# Editing a nanobody against a SnoaL-like protein

The target is a SnoaL-like domain-containing protein from *Streptomyces*, and the sequence used here may be one domain of it. Its site combines helices, loops and a short stretch of strand, with acidic side chains beside hydrophobic ones.

Target sequence: MTTNSSAIGNSIEALGHEENCRVLRYIYEDFDRLVETASEGIVLHPAGRRSEDDDIHGLAKALEHERALLAATGGTLFMDVQYIAANEYFGTVMGMIRAKVPADVVMPFCGLWRFADGKLVEHWENPFAPAKLAGRLKH

Starting nanobody: QVQLQESGGGLVQPGGSLRLSCAASGSTISFYIVGWYRQAPGKQREPVAISQSDGTTYYAEPVKGRFTISRDNAQNKVYLQMNSLKPEDTAVYYCWLRKGIGRRESWGQGTQVTVSS

This is the structural model for those sequences.
């Protein structure tokens, strides 16, 4: 009998709280899925943040922020997720940010998410080199 | 899973025109980012033209003003009108779509475009 058991895992490994890992995998396919998974009062701490004055409050503004990033890459943004770990309160998503437009981007990231009452309530954007990322997205 | 079938490739002289067509099946394309990539021999596959679901378009610099992407959501088709073709446009052209930022993308099998005098 021939087996392909060496391929039983997928390209994304997950550890811990099963439902919270599922939610994080779900939103990293399409950030518009925050409509289903996030509280209206979600707080987003953007990459390159210098103080809480940079924080983005509310689901509508968080979605606008995510859509602007996709638009800045000409639609080529790919969040190449490789690992997810979560417990009941927090989750982290790790992988590579990839884009082809306006310039080639390959950069590690480690996004942090907070859960409350079955909803995503807070997010910290953590590319490893946020100033370099911003420079690449300008042309 | 969405399946893509390209058509309209071929041999054309410099300065000529071609219209590539991509028929999608298995799901409506209305909420997808759709586009065309190309791969010349010995080069990496590169984006050529992309249409986002809100109508925003991207064109690679070498094709701006010559190529036009369009979509027909009702017929579930994506088009690439290629005008003023040059030998450097010679490549396999791939229809592509993806929803959002994740790994769930679909590629067509490719259609050859050859621009040669």
């Amino acid at each position: 009998m021939t087996t392909n058991s060496s391929a039983i895992g997928n390209s994304i490994e997950a550890l811990g709280h099963e439902e919270n890992c599922r939610v994080l995998r779900y939103i990293y396919e399409d950030f518009d899925r925050l409509v289903e998974t996030a509280s209206e009062g979600i707080v987003l701490h953007p990459a390159g943040r210098r103080s809480e004055d940079d924080d983005i409050h509310g689901l509508a503004k968080a979605l606008e922020h995510e859509r602007a990033l996709l638009a800045a890459t000409g639609g080529t943004l790919f969040m190449d997720v490789q690992y997810i770990a979560a417990n009941e309160y927090f989750g982290t998503v790790m992988g590579m940010i990839r884009a082809k437009v306006p310039a080639d981007v390959v950069m590690p990231f480690c996004g942090l998410w907070r859960f409350a009452d079955g909803k995503l309530v807070e997010h910290w954007e953590n590319p490893f080199a946020p100033a370099k990322l911003a420079g690449r997205l300008k042309h | 899973q969405v399946q893509l079938q390209e058509s309209g490739g071929g041999l054309v002289q410099p300065g000529g025109s071609l219209r590539l067509s991509c028929a999608a099946s298995g799901s409506t394309i209305s909420f997808y980012i759709v586009g065309w990539y190309r791969q010349a021999p010995g080069k990496q596959r590169e984006p050529v033209a992309i249409s986002q679901s809100d109508g925003t378009t991207y064109y690679a610099e070498p094709v701006k003003g010559r190529f036009t992407i369009s979509r027909d959501n009702a017929q579930n088709k994506v088009y690439l009108q290629m005008n003023s073709l040059k030998p450097e446009d010679t490549a396999v052209y791939y229809c592509w779509l993806r929803k959002g930022i994740g790994r769930r993308e679909s590629w067509g099998q490719g259609t050859q475009v050859t621009v040669s005098s």

Residues are numbered sequentially along each chain, without an antibody numbering scheme. Nothing here has been measured: all structures and outcomes are computed predictions.

In the starting model, the nanobody's CDR3 loop meets the target around Tyr28 to Phe31 and Gly75 to Asp80. CDR1 touches the target's Leu70, while CDR2 lies against its Gly74, Gly75 and Val101. Each variant is built on the best design so far, called the incumbent, and compared with it.

## Y58R

What happens when arginine replaces Tyr58 in CDR2? The variant is predicted to bind far worse. The tyrosine rests against the target's Gly74 and Val101, and with arginine there is no reliable pose. A flexible, charged chain is probably a poor substitute for a flat ring on this uncharged patch.

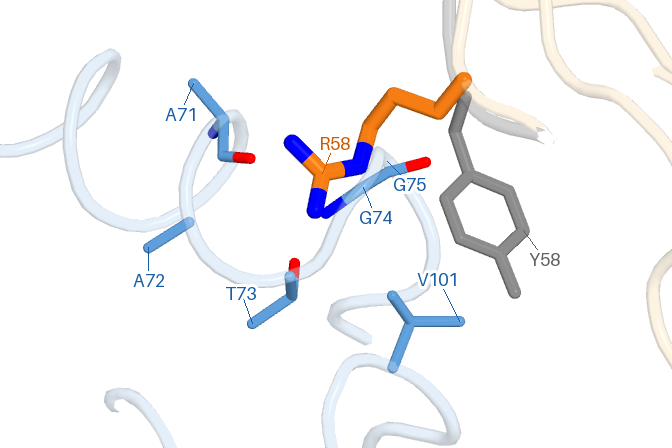
Y58R laid onto the incumbent's pose, with the old side chain in gray, the new one in orange and target residues, including Gly74 and Val101, in blue. Dashes in these pictures mark polar contacts in a single prediction; the text follows the consensus of the predictions, so the two can differ.

## I50L+G100E

How does the nanobody fare with leucine at CDR2 position 50 and glutamate at CDR3 position 100? It is expected to be a much weaker binder. Ile50 only grazes the target's Gly74 and Thr76, as Gly100 does Glu29, Asp30 and Leu77. The variant cannot be placed with confidence. Repulsion between the new glutamate and the target's acids is plausible, though this pair cannot separate the edits.

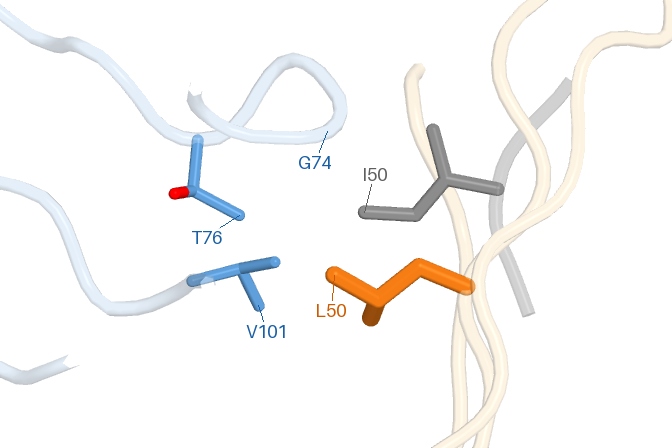
The I50L edit beside the target's Gly74, Thr76 and Val101.

## Y58R+G102A

What if Y58R comes with alanine at CDR3 position 102? Predicted binding is again far worse, with no dependable pose. The incumbent's Gly102 makes a backbone hydrogen bond with the target's Glu29, which an added methyl group might disturb. However, Y58R does comparable damage alone, so the alanine's effect is unknown.

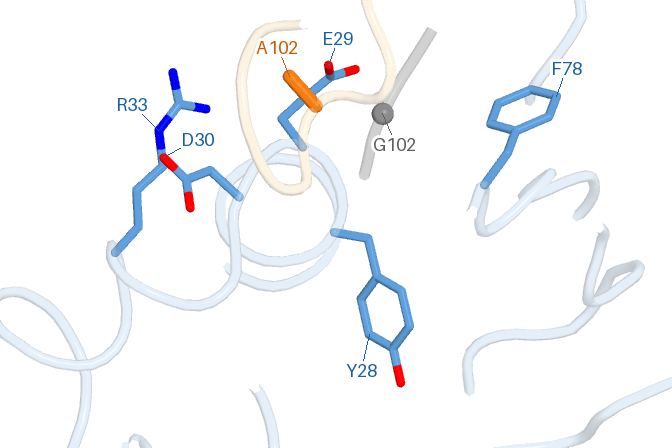
G102A laid onto the incumbent's pose, near the target's Tyr28, Glu29 and Phe78.

## R98Y

Can tyrosine stand in for Arg98 in CDR3? This variant is predicted to bind far more weakly. The arginine donates hydrogen bonds to the backbone of the target's Gly75 and Leu77. A hydroxyl on a rigid ring probably cannot reproduce that arrangement, and the modelled complex becomes uncertain.

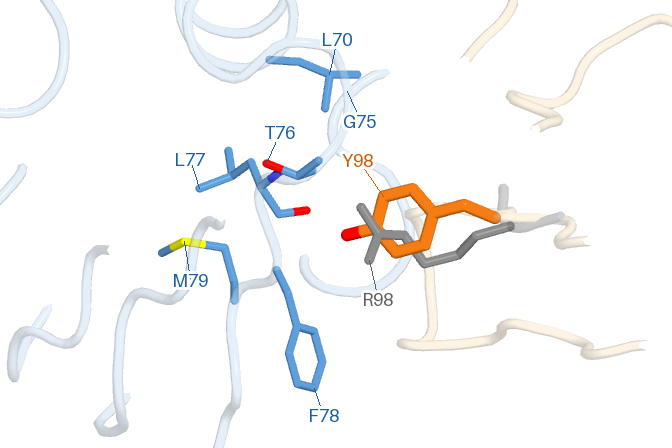
R98Y superimposed on the incumbent's pose, with the target's Gly75, Thr76 and Leu77.

## G100R+I101Y

What do arginine at 100 and tyrosine at 101 do for CDR3? Together they make for a much weaker predicted binder. The incumbent's Ile101 nestles among the target's Tyr28, Phe31, Leu77 and Met79, and its backbone hydrogen-bonds to those of Glu29 and Met79. Tyr101 lacks these bonds and lies against Asp30, Phe31, Leu70 and Leu77. Where glycine made little contact, Arg100 reaches the target's Leu70 and forms salt bridges with Asp30 and Asp32.

The pose shifts, bringing some new contacts elsewhere but losing others, including the bond from the binder's Gly102 to Glu29. The salt bridges apparently cannot make up for the loop's lost fit.

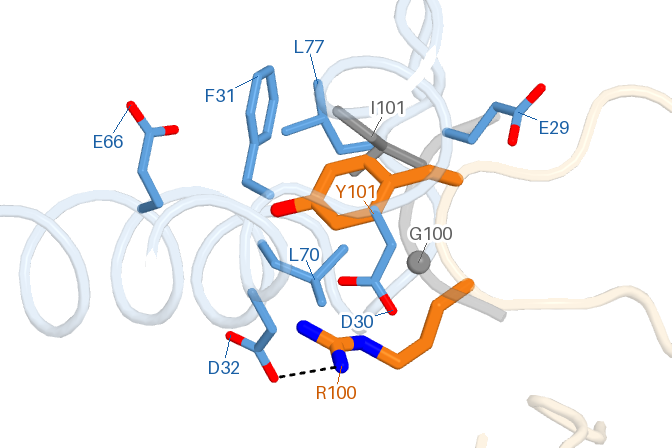
G100R+I101Y among the target's Asp30, Phe31, Asp32, Leu70 and Leu77.

## R98W+R103K

How does CDR3 respond to tryptophan at 98 and lysine at 103? The nanobody is predicted to bind far worse. Arg98's bonds to the target backbone are at stake, as are Arg103's contact with the target's Phe78 and salt bridge with Asp80. No trustworthy pose emerges. R98Y makes position 98 a suspect, but the lysine may contribute too.

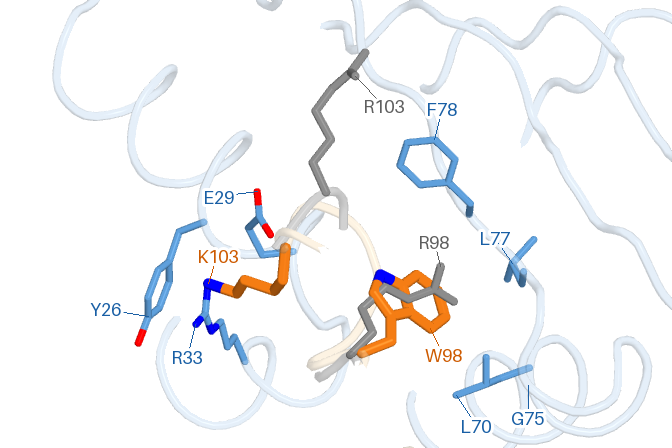
R98W+R103K laid onto the incumbent's pose, near the target's Glu29, Gly75, Leu77 and Phe78.

## I50L

What does leucine at position 50 do on its own? The variant is predicted to bind worse. Like isoleucine, it skims the target's Gly74 and Thr76, and now Val101 as well. The binder's Arg98 gains contact with Thr76 and its Arg104 a salt bridge with Asp30, but its Tyr58 leaves Gly74, which may be the greater cost. The setback is smaller than with I50L+G100E, suggesting that the glutamate adds harm there.

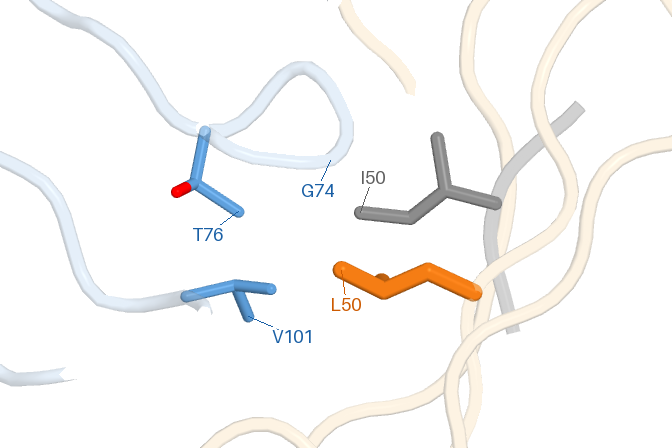
I50L with the target's Gly74, Thr76 and Val101.

## R98N

Does asparagine, a smaller polar residue, suit position 98? The result is expected to be a far weaker binder, and its placement is unresolved. Asparagine can donate hydrogen bonds, but it is probably too short to reach the target's Gly75 and Leu77 backbone as arginine does.

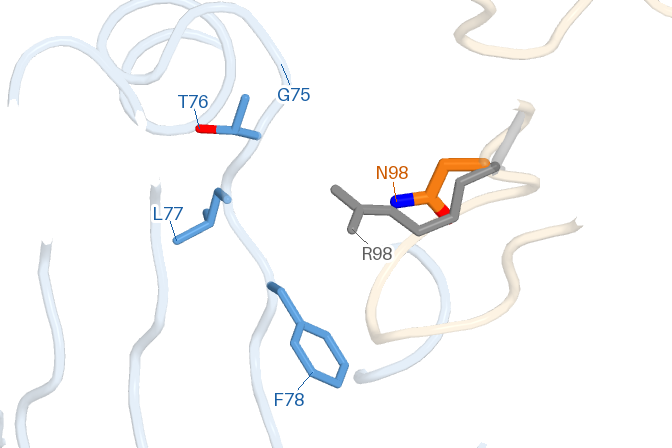
R98N overlaid on the incumbent's pose, beside the target's Gly75 to Phe78.

## I33L+I50E

What comes of leucine at CDR1 position 33 with glutamate at 50? Binding is predicted to be much weaker. Ile33 leans on the target's helical Leu70, while Ile50 sits loosely by Gly74 and Thr76. Partly burying a charge could be costly, as could changing the branching at 33, but without a credible pose the cause stays open.

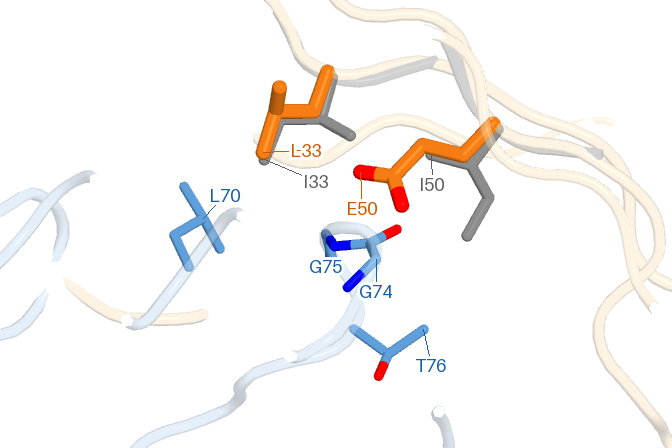
I33L+I50E laid onto the incumbent's pose, with the target's Leu70, Gly74 and Thr76.

## R98F

How does phenylalanine compare with Arg98? This version is predicted to bind far worse and has no well-defined pose. Its side chain cannot donate hydrogen bonds to the target's Gly75 and Leu77. Taken together, the replacements suggest that this position needs both arginine's reach and its hydrogen-bonding tip.

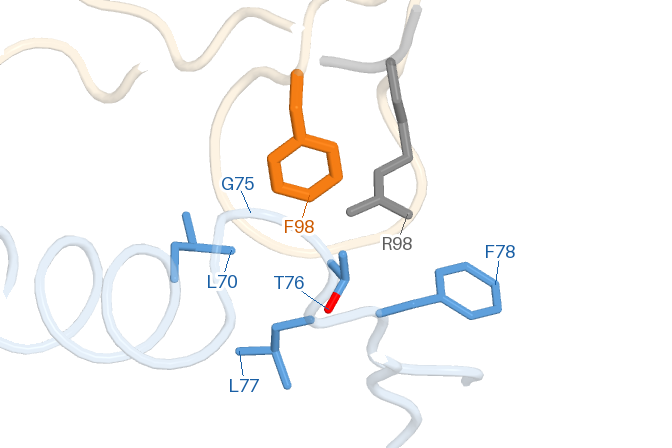
R98F near the target's Leu70, Gly75 and Leu77.

## G102D

What follows from putting aspartate in place of Gly102 in CDR3? A much weaker binder is expected. Glycine lies close enough to the target's Glu29 for their backbones to hydrogen-bond. Aspartate would bring bulk and negative charge next to Glu29 and Asp30, and either might explain why no convincing complex appears.

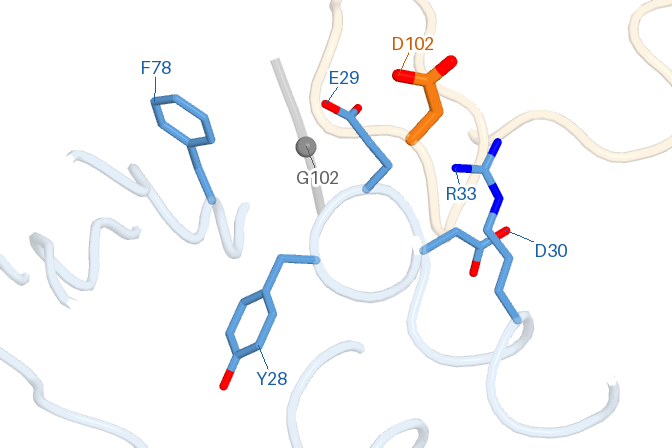
G102D set onto the incumbent's pose, beside the target's Glu29, Asp30 and Arg33.

## Y58P

Can proline take over from Tyr58? The variant is predicted to bind far more weakly, with an uncertain pose. Proline removes the broad ring covering the target's Gly74 and Val101, and it may also distort the nanobody's own backbone.

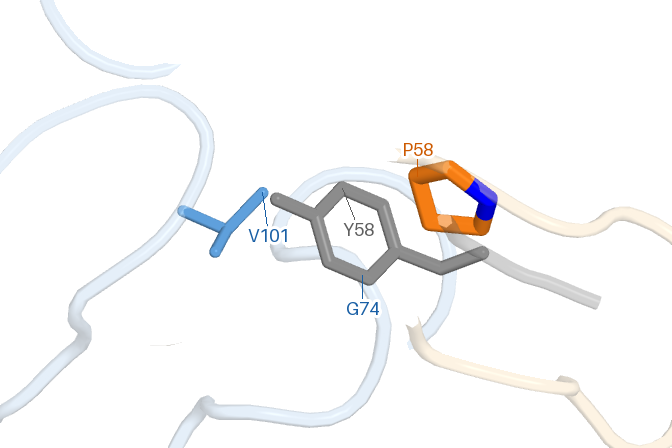
Y58P next to the target's Gly74 and Val101.

## W96T

What happens when Trp96, at the base of CDR3, shrinks to threonine? The nanobody is predicted to bind worse. Tryptophan only brushes the target's Gly75, and threonine makes no consistent contact. Further along the loop, the binder's Ile101 loses touch with the target's Tyr28, so the large ring may help by holding CDR3 in shape.

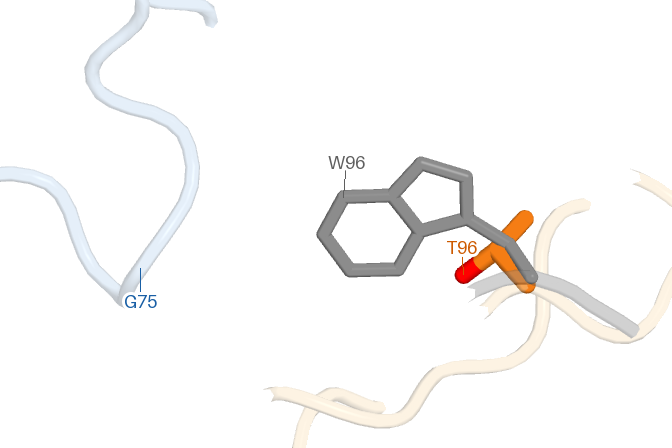
W96T with the target's Gly75.

## Y58D

And aspartate at position 58? Predicted binding is far worse, and the model finds no clear placement. A short, charged side chain seems ill suited to the target's Gly74 and Val101. Arginine, proline and aspartate differ widely, so their shared loss of the aromatic ring is the simplest explanation. The starting design is still the incumbent.

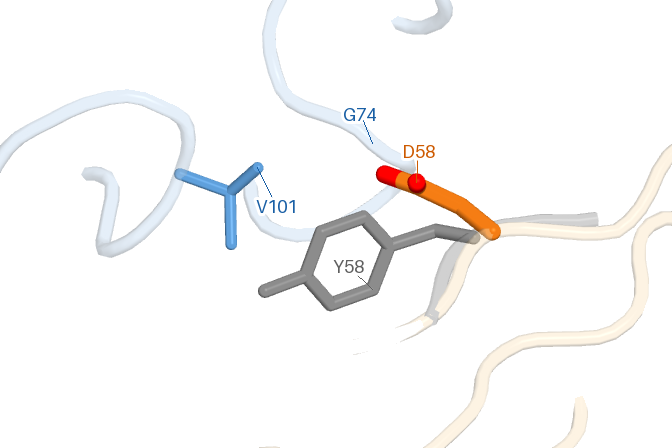
Y58D laid onto the incumbent's pose, by the target's Gly74 and Val101.

## Q52M+R103P

What do methionine at CDR2 position 52 and proline at CDR3 position 103 bring? This variant is predicted to bind better and becomes the incumbent, carrying both edits forward. Gln52 lies against the target's Gly75, whereas Met52 also covers Leu70, Ala71 and Gly74. A flexible, nonpolar chain is a natural match for this junction of helix and loop.

Pro103 keeps the contact with the target's Phe78 but gives up the salt bridge with Asp80. It may also stiffen CDR3. Since the edits arrive together, neither can take the credit alone.

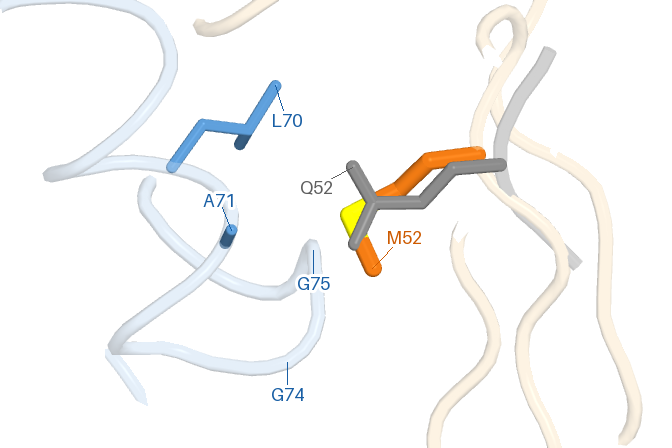
Q52M with the target's Leu70, Ala71, Gly74 and Gly75.

## K99R

Does exchanging Lys99 for arginine in CDR3 matter? The variant is predicted to bind more tightly, and it takes over as incumbent. The lysine sits near the target's Arg33, a like charge. Arginine has the same neighbour, but also lies against the target's Asp30 and forms a salt bridge with it. Its longer reach and broad charged tip probably allow a pairing that lysine misses.

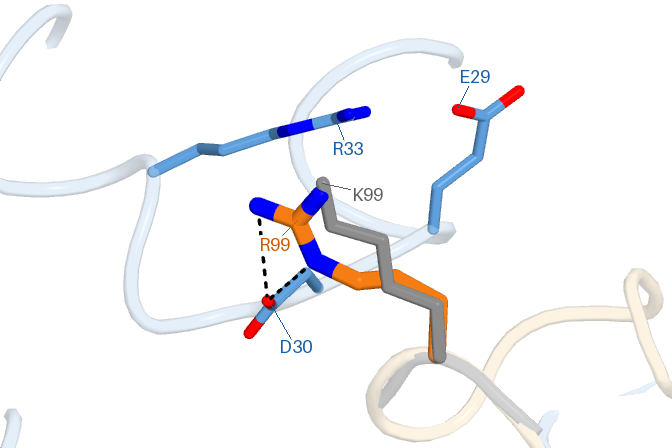
K99R beside the target's Glu29, Asp30 and Arg33.

## R99S

What if the new Arg99 becomes serine? The result is expected to be a far weaker binder, so arginine stays. Serine removes the like charge near the target's Arg33, but loses the Asp30 salt bridge and only just reaches Glu29. The binder's Ile101 also loses its packing against Glu29, although its Ile33 gains contact with Gly75. Pairing with Asp30 appears to be worth more than relieving the repulsion.

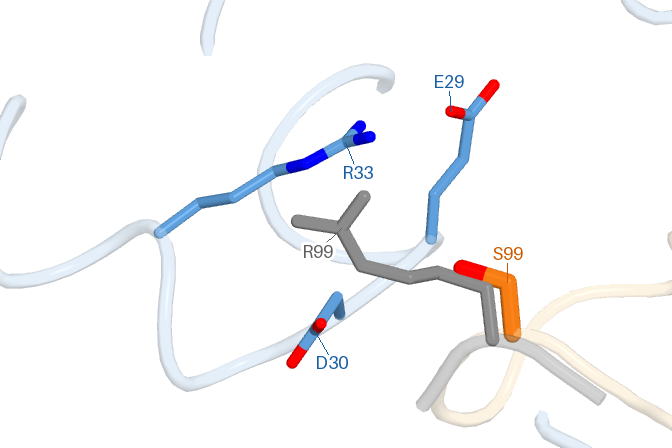
R99S beside the target's Glu29, Asp30 and Arg33.

## What this target wants from a binder

The best design overall is Q52M+R103P+K99R. It has a confidently modelled interface and is predicted to bind far better than the starting nanobody.

Final sequence: QVQLQESGGGLVQPGGSLRLSCAASGSTISFYIVGWYRQAPGKQREPVAISMSDGTTYYAEPVKGRFTISRDNAQNKVYLQMNSLKPEDTAVYYCWLRRGIGPRESWGQGTQVTVSS

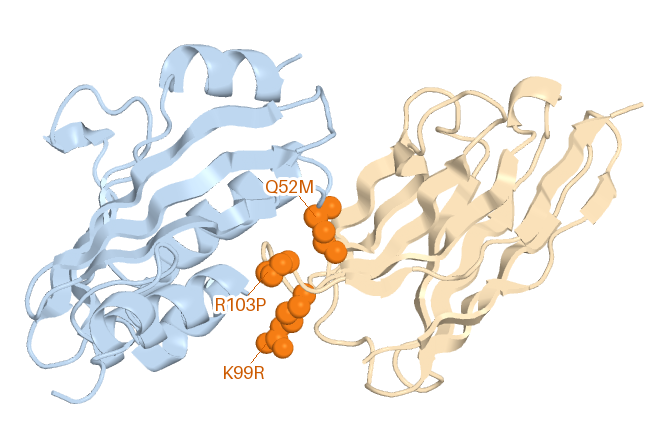
The whole final complex, with the target in pale blue, the binder in pale orange and the Q52M+R103P+K99R side chains as orange spheres.

The predictions favor a CDR3 that engages the target's backbone. Arg98 supplies a long hydrogen-bond donor for Gly75 and Leu77. Ile101 fits among the target's Tyr28, Phe31, Leu77 and Met79 and, with the small Gly102, makes backbone-to-backbone bonds. At position 99, arginine is favored over lysine or serine, apparently because it reaches the target's Asp30.

Around this core, the predictions favor aromatic and nonpolar packing: the binder's Tyr58 over Gly74 and Val101, its Ile33 against Leu70 and, as a pair, its Met52 by Leu70 and Ala71 with Pro103 against Phe78. Ile50 and Trp96 are worth keeping despite their light contact.

The predictions argue against replacing Arg98 or Tyr58, and against putting acidic residues near the target's Glu29 and Asp30. They also caution against chasing salt bridges at the expense of the existing fit: the variants that gain one while losing established contacts are predicted to bind worse.